The target is the conjugal transfer protein TraJ from Vibrio: MQHEEKVTRKNTSPLKVYCLPDEREAIEVNAKQAGLSVSTYLRRIGQGRQVKSVVDAEQVRELVRVNGDLGRLGGLLKLWLTNDAKAAQIGTPTIRAVLNRIDSTKAQMSELMESILSQRS

The starting design is a 93-residue minibinder: DDDDDDDDDELYRLIRRIYRRLNRLFRRAEDSDDDDQEIYAIYIVIILRTLYQIVREIVPPDDDDDDEAVDEFWLEHNEITDAAERVLNRRPR

Predicted starting complex, target first:
Amino acid sequence: MQHEEKVTRKNTSPLKVYCLPDEREAIEVNAKQAGLSVSTYLRRIGQGRQVKSVVDAEQVRELVRVNGDLGRLGGLLKLWLTNDAKAAQIGTPTIRAVLNRIDSTKAQMSELMESILSQRS
Amino acid sequence: DDDDDDDDDELYRLIRRIYRRLNRLFRRAEDSDDDDQEIYAIYIVIILRTLYQIVREIVPPDDDDDDEAVDEFWLEHNEITDAAERVLNRRPR
Repeated sequence: MQHEEKVTRKNTSPLKVYCLPDEREAIEVNAKQAGLSVSTYLRRIGQGRQVKSVVDAEQVRELVRVNGDLGRLGGLLKLWLTNDAKAAQIGTPTIRAVLNRIDSTKAQMSELMESILSQRS
Repeated sequence: DDDDDDDDDELYRLIRRIYRRLNRLFRRAEDSDDDDQEIYAIYIVIILRTLYQIVREIVPPDDDDDDEAVDEFWLEHNEITDAAERVLNRRPR
């Protein structure tokens, strides 16, 4: 091995699974629905791990609702930039820094949610 | 009496609503397996860091002794943060 790394999956003995044709097809369909290779799918199930073939829609909806509320916070703070009293009280640079943080957080959440949802096509 | 709109009250209302949603998300995840719990704890920590910065930068600490709502806010924030960090620190290496 040219990498001299720790043990990898490719340099260990594989597990063999003998299947009838209909068993093989069922496993391949289930792995495809989970967005996983057959090897990864079997390894996860064999270790007792859940395969996320069906996303918990309510948890995703809560994340979407949080992202919406962050947007509303951003909207409120943008209005404060046009309000001379608020801008003087808090400081325009402070409001802008917080807006940048909100935008970055919303982008991170959206990217993660899209990754979760794309695993289910 | 109904013309006294305070934009600070709307800010606190939105922040508190986000904390309630985070608490629901975490409690719902407690029945999930360990990998799902970790994913949601990561989301929660990311959002909590942002909310913490908002409150510190927009609502500076005030030593006036009449702000019971601010004290409740910090208690709720710390409770959710501790719960999420316990999930993230629970796994052996």

The site is largely helical. Binder helix 1 follows the target from Q59 to W80, where leucines lie among charged residues such as E62, D69 and R72. Binder helix 2 faces target V98, R101, I102, T105, M109 and L112. All structures and binding effects here are computed, not measured. Every swap is in the binder, and the residues it touches are the target's.

## Round 1

The swaps are E10M, L11V and Q53E. E10 rests on target L76, L11 on L73, L76 and W80, and Q53 hydrogen-bonds to R101. Together they leave predicted binding about the same. M10 and V11 keep those contacts, V11 adds L77, and E53 touches R101 without the hydrogen bond. The starting design stays.

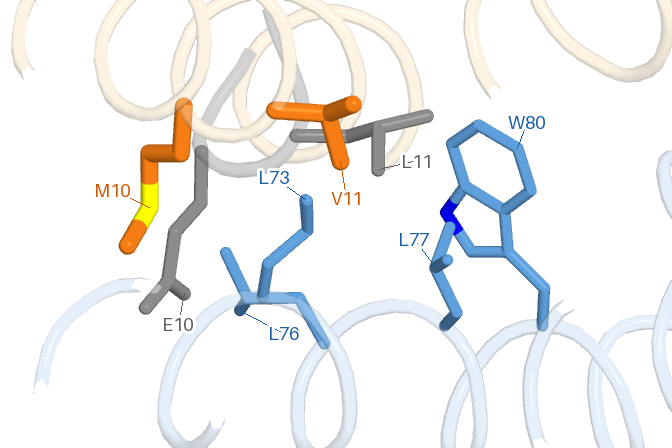
L11V and E10M beside target L73, L76, L77 and W80, with old side chains gray, new ones orange and target residues blue. In every panel, a dashed line is a polar contact in that particular model; the description keeps to bonds found in a majority of the models.

## Round 2

This round makes D33Y, I39E and E57L. Only E57 has a steady contact, with target V98. The variant is predicted to bind far worse, and the swaps are dropped. It has no reliable modelled placement, leaving the cause open.

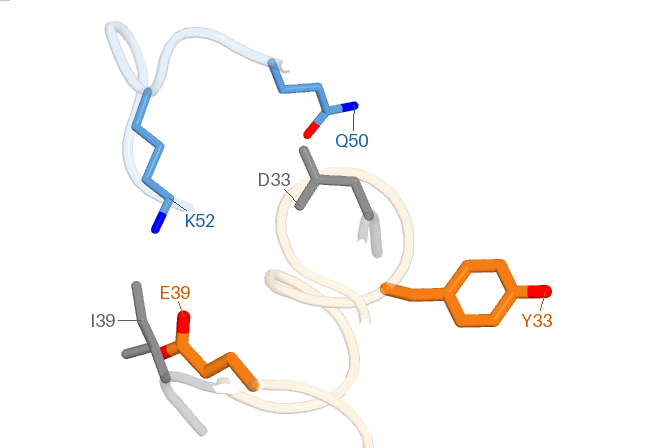
D33Y and I39E near target Q50 and K52, with the variant laid onto the earlier pose.

## Round 3

R21W, R28L and R49E replace three arginines. R21 forms salt bridges with target E62 and D69, R28 with D56, and R49 grazes R101. The prediction is much weaker binding, so none is kept. No dependable complex emerges, perhaps because positive charges facing the target's acids are lost together.

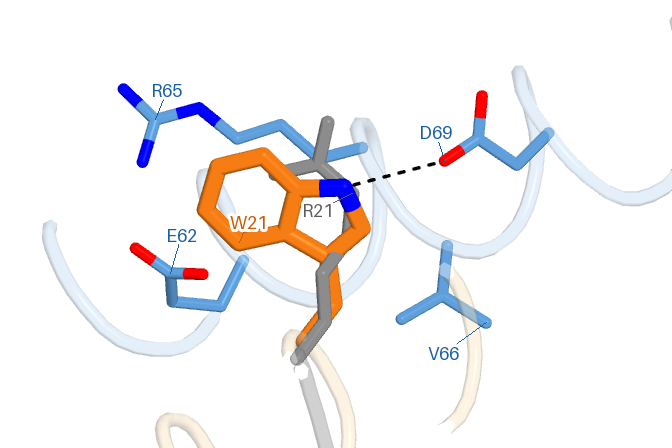
R21W beside target E62, R65, V66 and D69.

## Round 4

Next come L14F, L22I and I47Y. L14 lies against target R72 and L73, L22 brushes V66, and I47 meets V66 and M109. These swaps make modelled binding far worse and are discarded. The binder's position becomes uncertain. Aromatic rings may be too bulky where the helices meet.

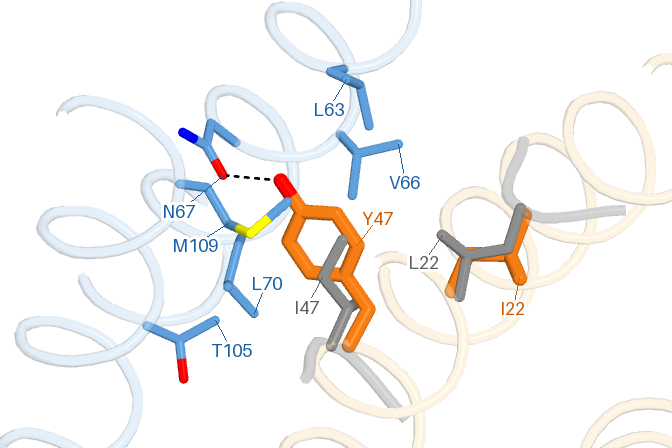
I47Y and L22I near target L63, V66, L70 and M109.

## Round 5

The swaps are L25I, Q53E and E57I. L25 touches target Q59, E62 and L63, Q53 hydrogen-bonds to R101, and E57 contacts V98. The variant is predicted to bind better and becomes the best design so far.

I25 makes a backbone hydrogen bond to target Q59, E53 only grazes V98 and R101, and I57 reaches W80 and I90. Replacing a charge with a hydrophobic side chain beside that nonpolar patch plausibly helps, although no swap is isolated and leucine at 57 was part of round 2's loss.

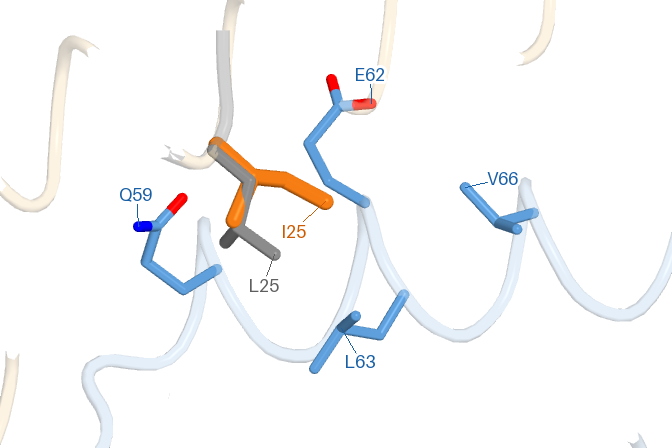
L25I beside target Q59, E62, L63 and V66.

## Round 6

This round tries L11Q, T50I and P61L. L11 sits among target L73, L76, L77 and W80, T50 hydrogen-bonds to T105, and P61 has no lasting contact. The prediction is little change, and nothing carries forward. Q11 largely withdraws, I50 trades its hydrogen bond for contact with target L70, and L61 meets W80, Q89 and I90. Gains and losses may cancel.

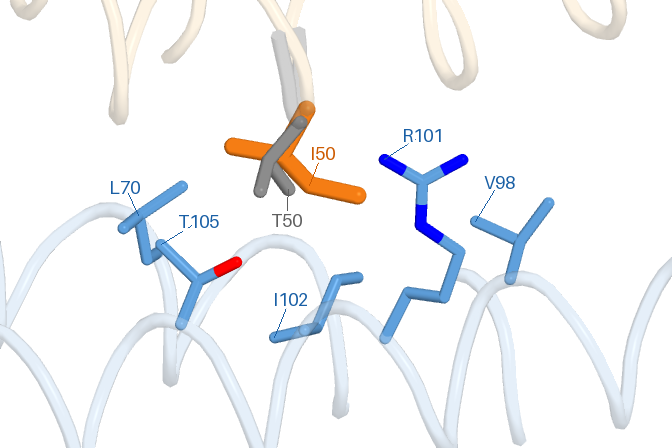
T50I among target L70, R101, I102 and T105.

## Round 7

D4Q, A29N and I46T come next. D4 hydrogen-bonds to target N83, A29 skims Q59, and I46 rests on T105 and Q108. The swaps weaken computed binding and are set aside. Q4 keeps its hydrogen bond and N29 gains one to Q59, but the smaller T46 pulls away from its partners. That lost packing may outweigh the polar gain.

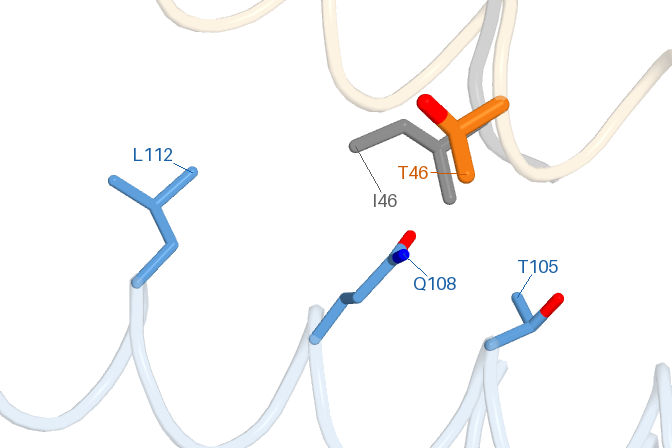
I46T beside target T105, Q108 and L112.

## Round 8

The swaps are E10A, I39D and T50I. E10 touches target L76, I39 now touches I116, and T50 hydrogen-bonds to T105. The variant is expected to bind worse and is not kept. A10 scarcely reaches L76, D39 shifts to L112, and I50 loses T105. Binder L11 and I18 also lose target L73, suggesting a looser fit along helix 1.

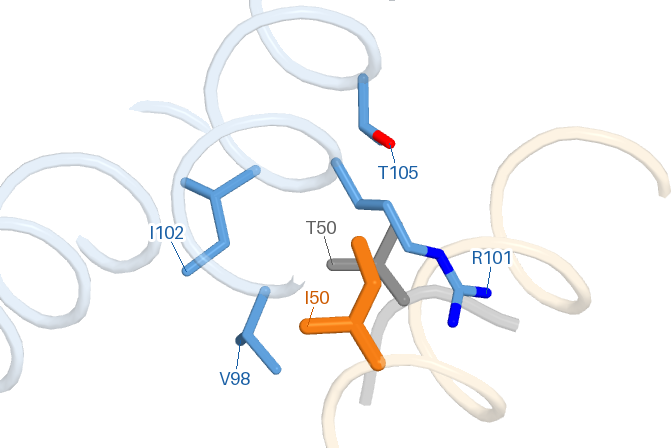
T50I beside target V98, R101, I102 and T105.

## Round 9

This round makes L11F, R28Q and I54K. L11 contacts the leucines around target W80, R28 pairs with D56, and I54 lies against L77, V98 and I102. The prediction is a large loss, and the swaps are dropped. No trustworthy complex results. A lysine facing such nonpolar partners is a likely cost, as is the removed arginine.

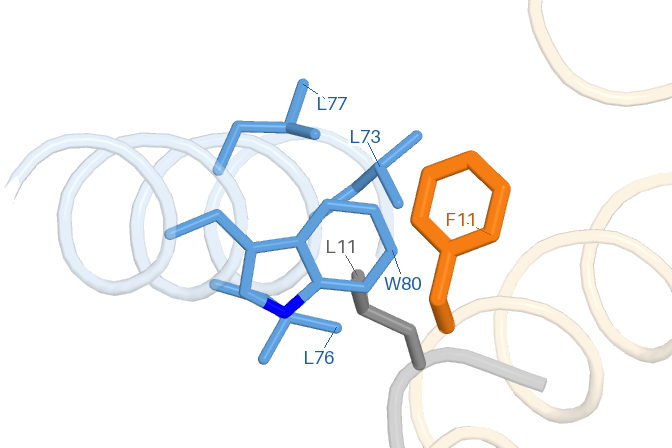
L11F among target L73, L76, L77 and W80.

## Round 10

L11I, R28Q and Y43D are combined. L11 and R28 start as in round 9, while Y43 spans target L63, M109, L112, M113 and I116. They make predicted binding far worse and are discarded. The binder again lacks a reliable placement. Aspartate probably suits that hydrophobic surface poorly, though R28Q may contribute.

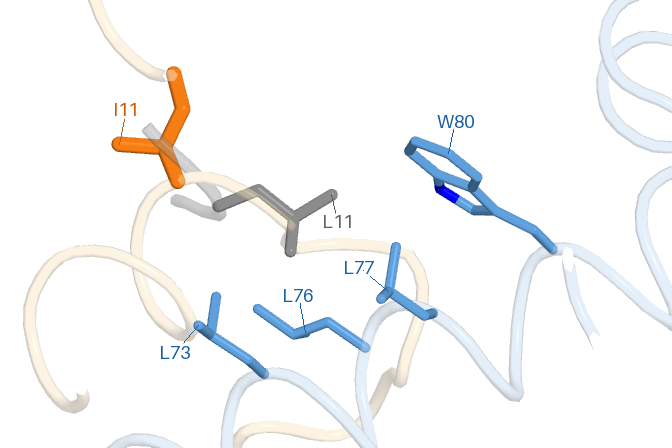
L11I near target L73, L76, L77 and W80, with the variant laid onto the earlier pose.

## Round 11

The swaps are L14K, I39S and I46K. L14 touches target R72 and L73, I39 touches I116, and I46 touches T105 and Q108. The variant is modelled as binding much worse and is not kept. K14 loses L73 and stays beside the like-charged R72, S39 detaches, and K46 only brushes Q108. Lost hydrophobic packing is the likely cause.

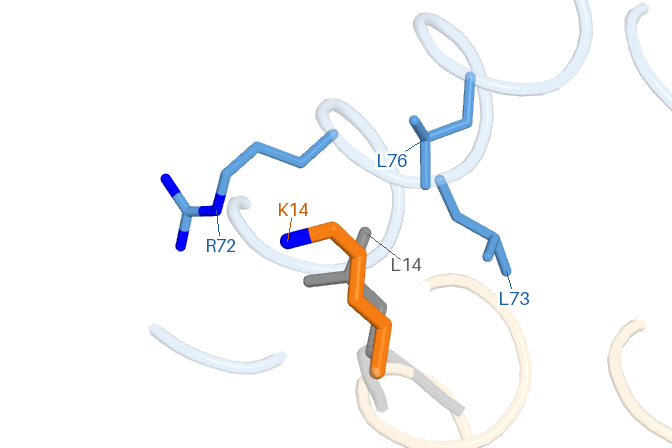
L14K beside target R72, L73 and L76, with the old binder laid onto the new pose.

## Round 12

Next are A29G, I39M and I58Q. A29 grazes target Q59, I39 meets I116, and I58 meets W80. The prediction is reduced binding, so none carries forward. G29 and Q58 keep their partners, M39 has none, and binder R28 loses its salt bridge. Glycine may loosen the helix, and glutamine is a more polar neighbour for tryptophan.

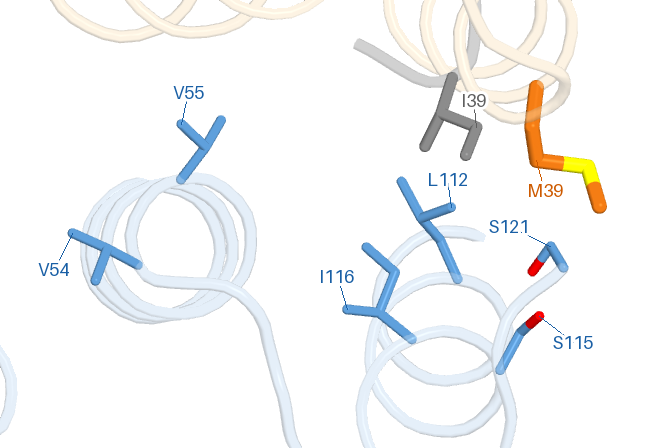
I39M near target V55, L112, S115 and I116.

## Round 13

This round tries L11M, I25A and R28N. L11 sits in the patch around target W80, I25 contacts Q59, E62 and L63, and R28 pairs with D56. The swaps lower computed binding and are dropped. M11 keeps its contacts, but A25 loses all of its own and N28 retains only Q59. The shorter side chains probably cannot span the gap.

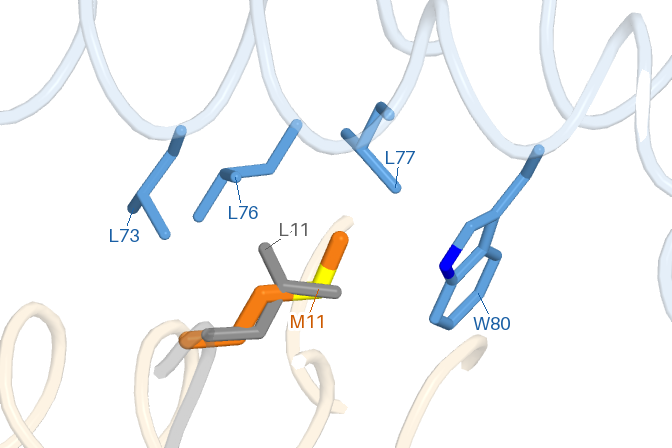
L11M among target L73, L76, L77 and W80.

## Round 14

The swaps are R21H, I39D and Y43I. R21 pairs with target E62 and D69 but lies near the positive R65. I39 touches I116, and Y43 covers L63 and the stretch from M109 to I116. The variant is predicted to bind better and becomes the best design so far.

H21 hydrogen-bonds to target E62 and still rests on R65 and V66. D39 only skims L112, while I43 settles against Q108, M109 and L112. Relief of repulsion at R65 and a compact hydrophobic fit at 43 may explain the gain. I39D also appeared in round 8's loss, so its role is unclear.

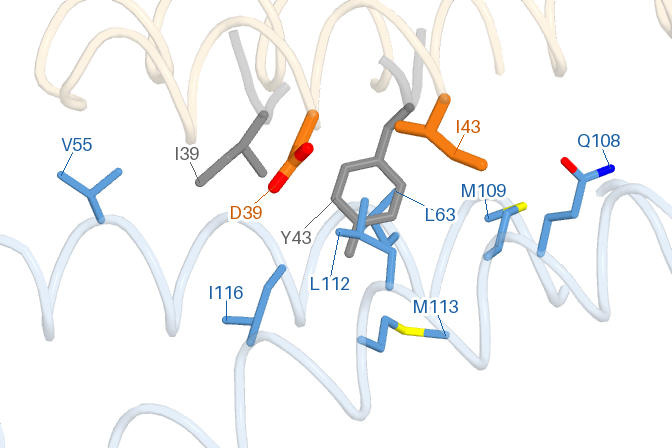
Y43I and I39D near target L63, Q108, M109, L112 and I116.

## Round 15

R17K, I25V and Y40F follow. R17 pairs with target D69, I25 contacts Q59, E62 and L63, and Y40 touches Q59, L112 and I116. The prediction is weaker binding, and none is kept. K17 and V25 retain their partners, while F40 exchanges L112 for V60 and L63. The contacts offer no clear explanation.

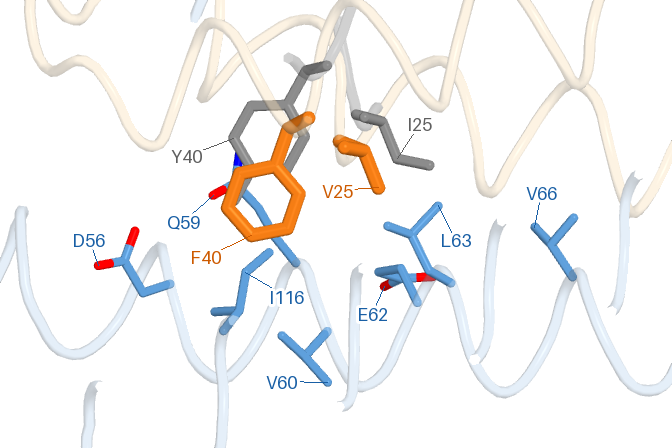
Y40F and I25V near target Q59, V60, E62, L63 and I116.

## Round 16

D7L, D34S and P61L alter residues with no steady target contact in the best design so far. They leave modelled binding essentially unchanged and are not adopted. L7 reaches target L76 and W80, L61 reaches W80, Q89 and I90, and S34 stays free. Extra packing at this edge appears to add little.

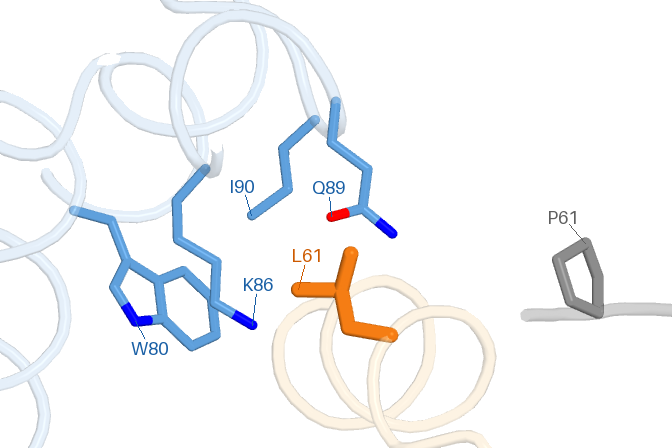
P61L beside target W80, K86, Q89 and I90, with the old binder laid onto the new pose.

## Round 17

The swaps are R17E, R24N and I25V. R17 pairs with target D69 near R72, R24 rests on E62, and I25 contacts Q59, E62 and L63. The variant is expected to bind about equally and is not kept. E17 loses the salt bridge, N24 hydrogen-bonds to E62, and V25 holds its contacts. New salt bridges from binder aspartates to target K52 and R120 may compensate.

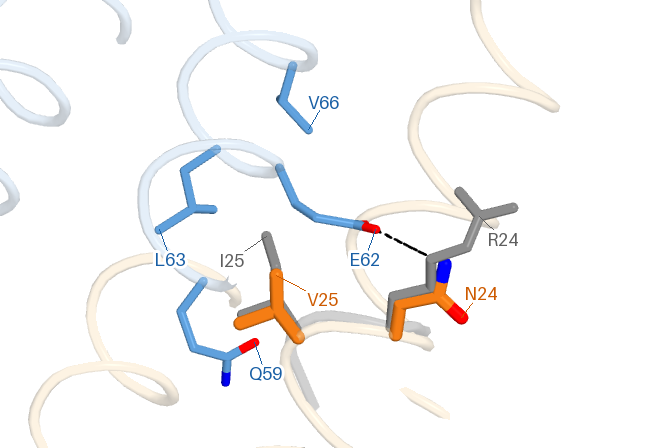
I25V and R24N beside target Q59, E62, L63 and V66.

## Round 18

This round makes E10L, I43V and E53D. E10 touches target L76, I43 touches Q108, M109 and L112, and E53 touches R101. The prediction is poorer binding, so the swaps are dropped. L10 keeps L76 and D53 gains a salt bridge to R101, but V43 retains only L112. Valine may be too short here.

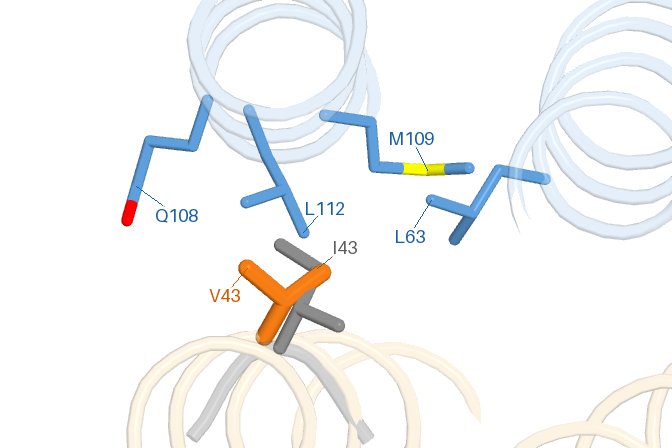
I43V near target L63, Q108, M109 and L112.

## Round 19

The swaps are R17Y, I43E and I46L. R17 pairs with target D69, I43 lies against Q108, M109 and L112, and I46 against T105 and Q108. They make predicted binding far worse and are discarded. The complex cannot be modelled reliably. As in round 10, an acid at 43 facing hydrophobic residues is a plausible cause.

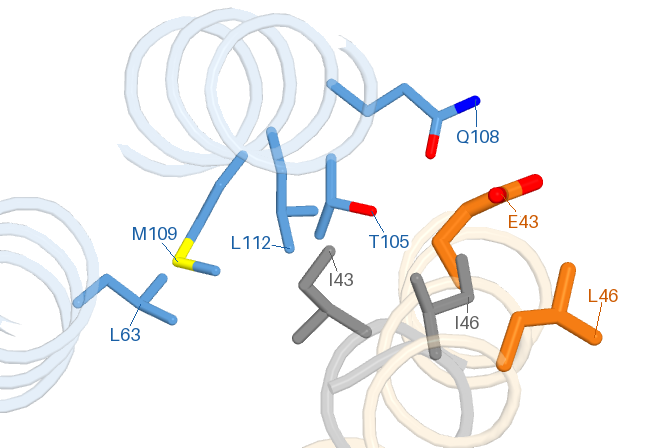
I43E and I46L near target T105, Q108, M109 and L112.

## The final design and what the target favors

The best design overall comes from round 14 and carries R21H, L25I, I39D, Y43I, Q53E and E57I. It is predicted to bind far better than the start, with a confidently modelled interface.

Final sequence: DDDDDDDDDELYRLIRRIYRHLNRIFRRAEDSDDDDQEDYAIIIVIILRTLYEIVRIIVPPDDDDDDEAVDEFWLEHNEITDAAERVLNRRPR

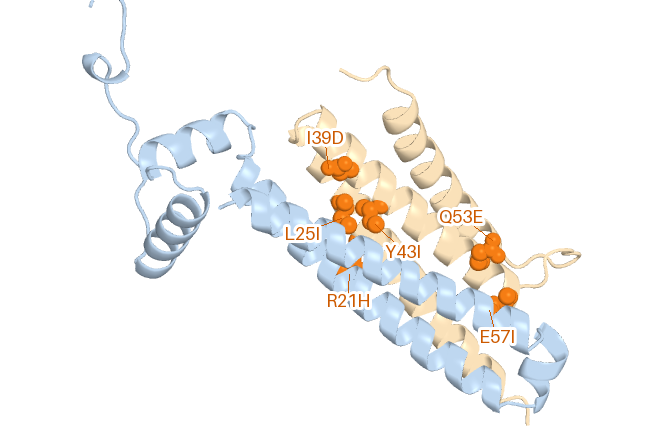
The whole final complex, with the target pale blue, the binder pale orange and side chains that differ from the start as orange spheres.

Because swaps came in groups, preferences at single positions are inferences. The predictions favor a continuous aliphatic face on both binder helices. On helix 1, L14 and I18 cover the target from V66 to L73, and position 25 needs isoleucine or possibly valine to reach L63. L11 meets target W80 but appears more tolerant. On helix 2, isoleucines at 43, 46, 47, 54 and 57 follow the target from L112 to I90, with T50 hydrogen-bonding to T105.

Near the target's E62, the predictions favor histidine at binder position 21 and arginine at 28, since every variant lacking R28 fares worse. They disfavor acids at 43, lysines at 14, 46 and 54, aromatic rings at 14 and 47, and shortened side chains at 43 and 46. Added hydrophobic contact from positions 7 and 61 brings no predicted benefit.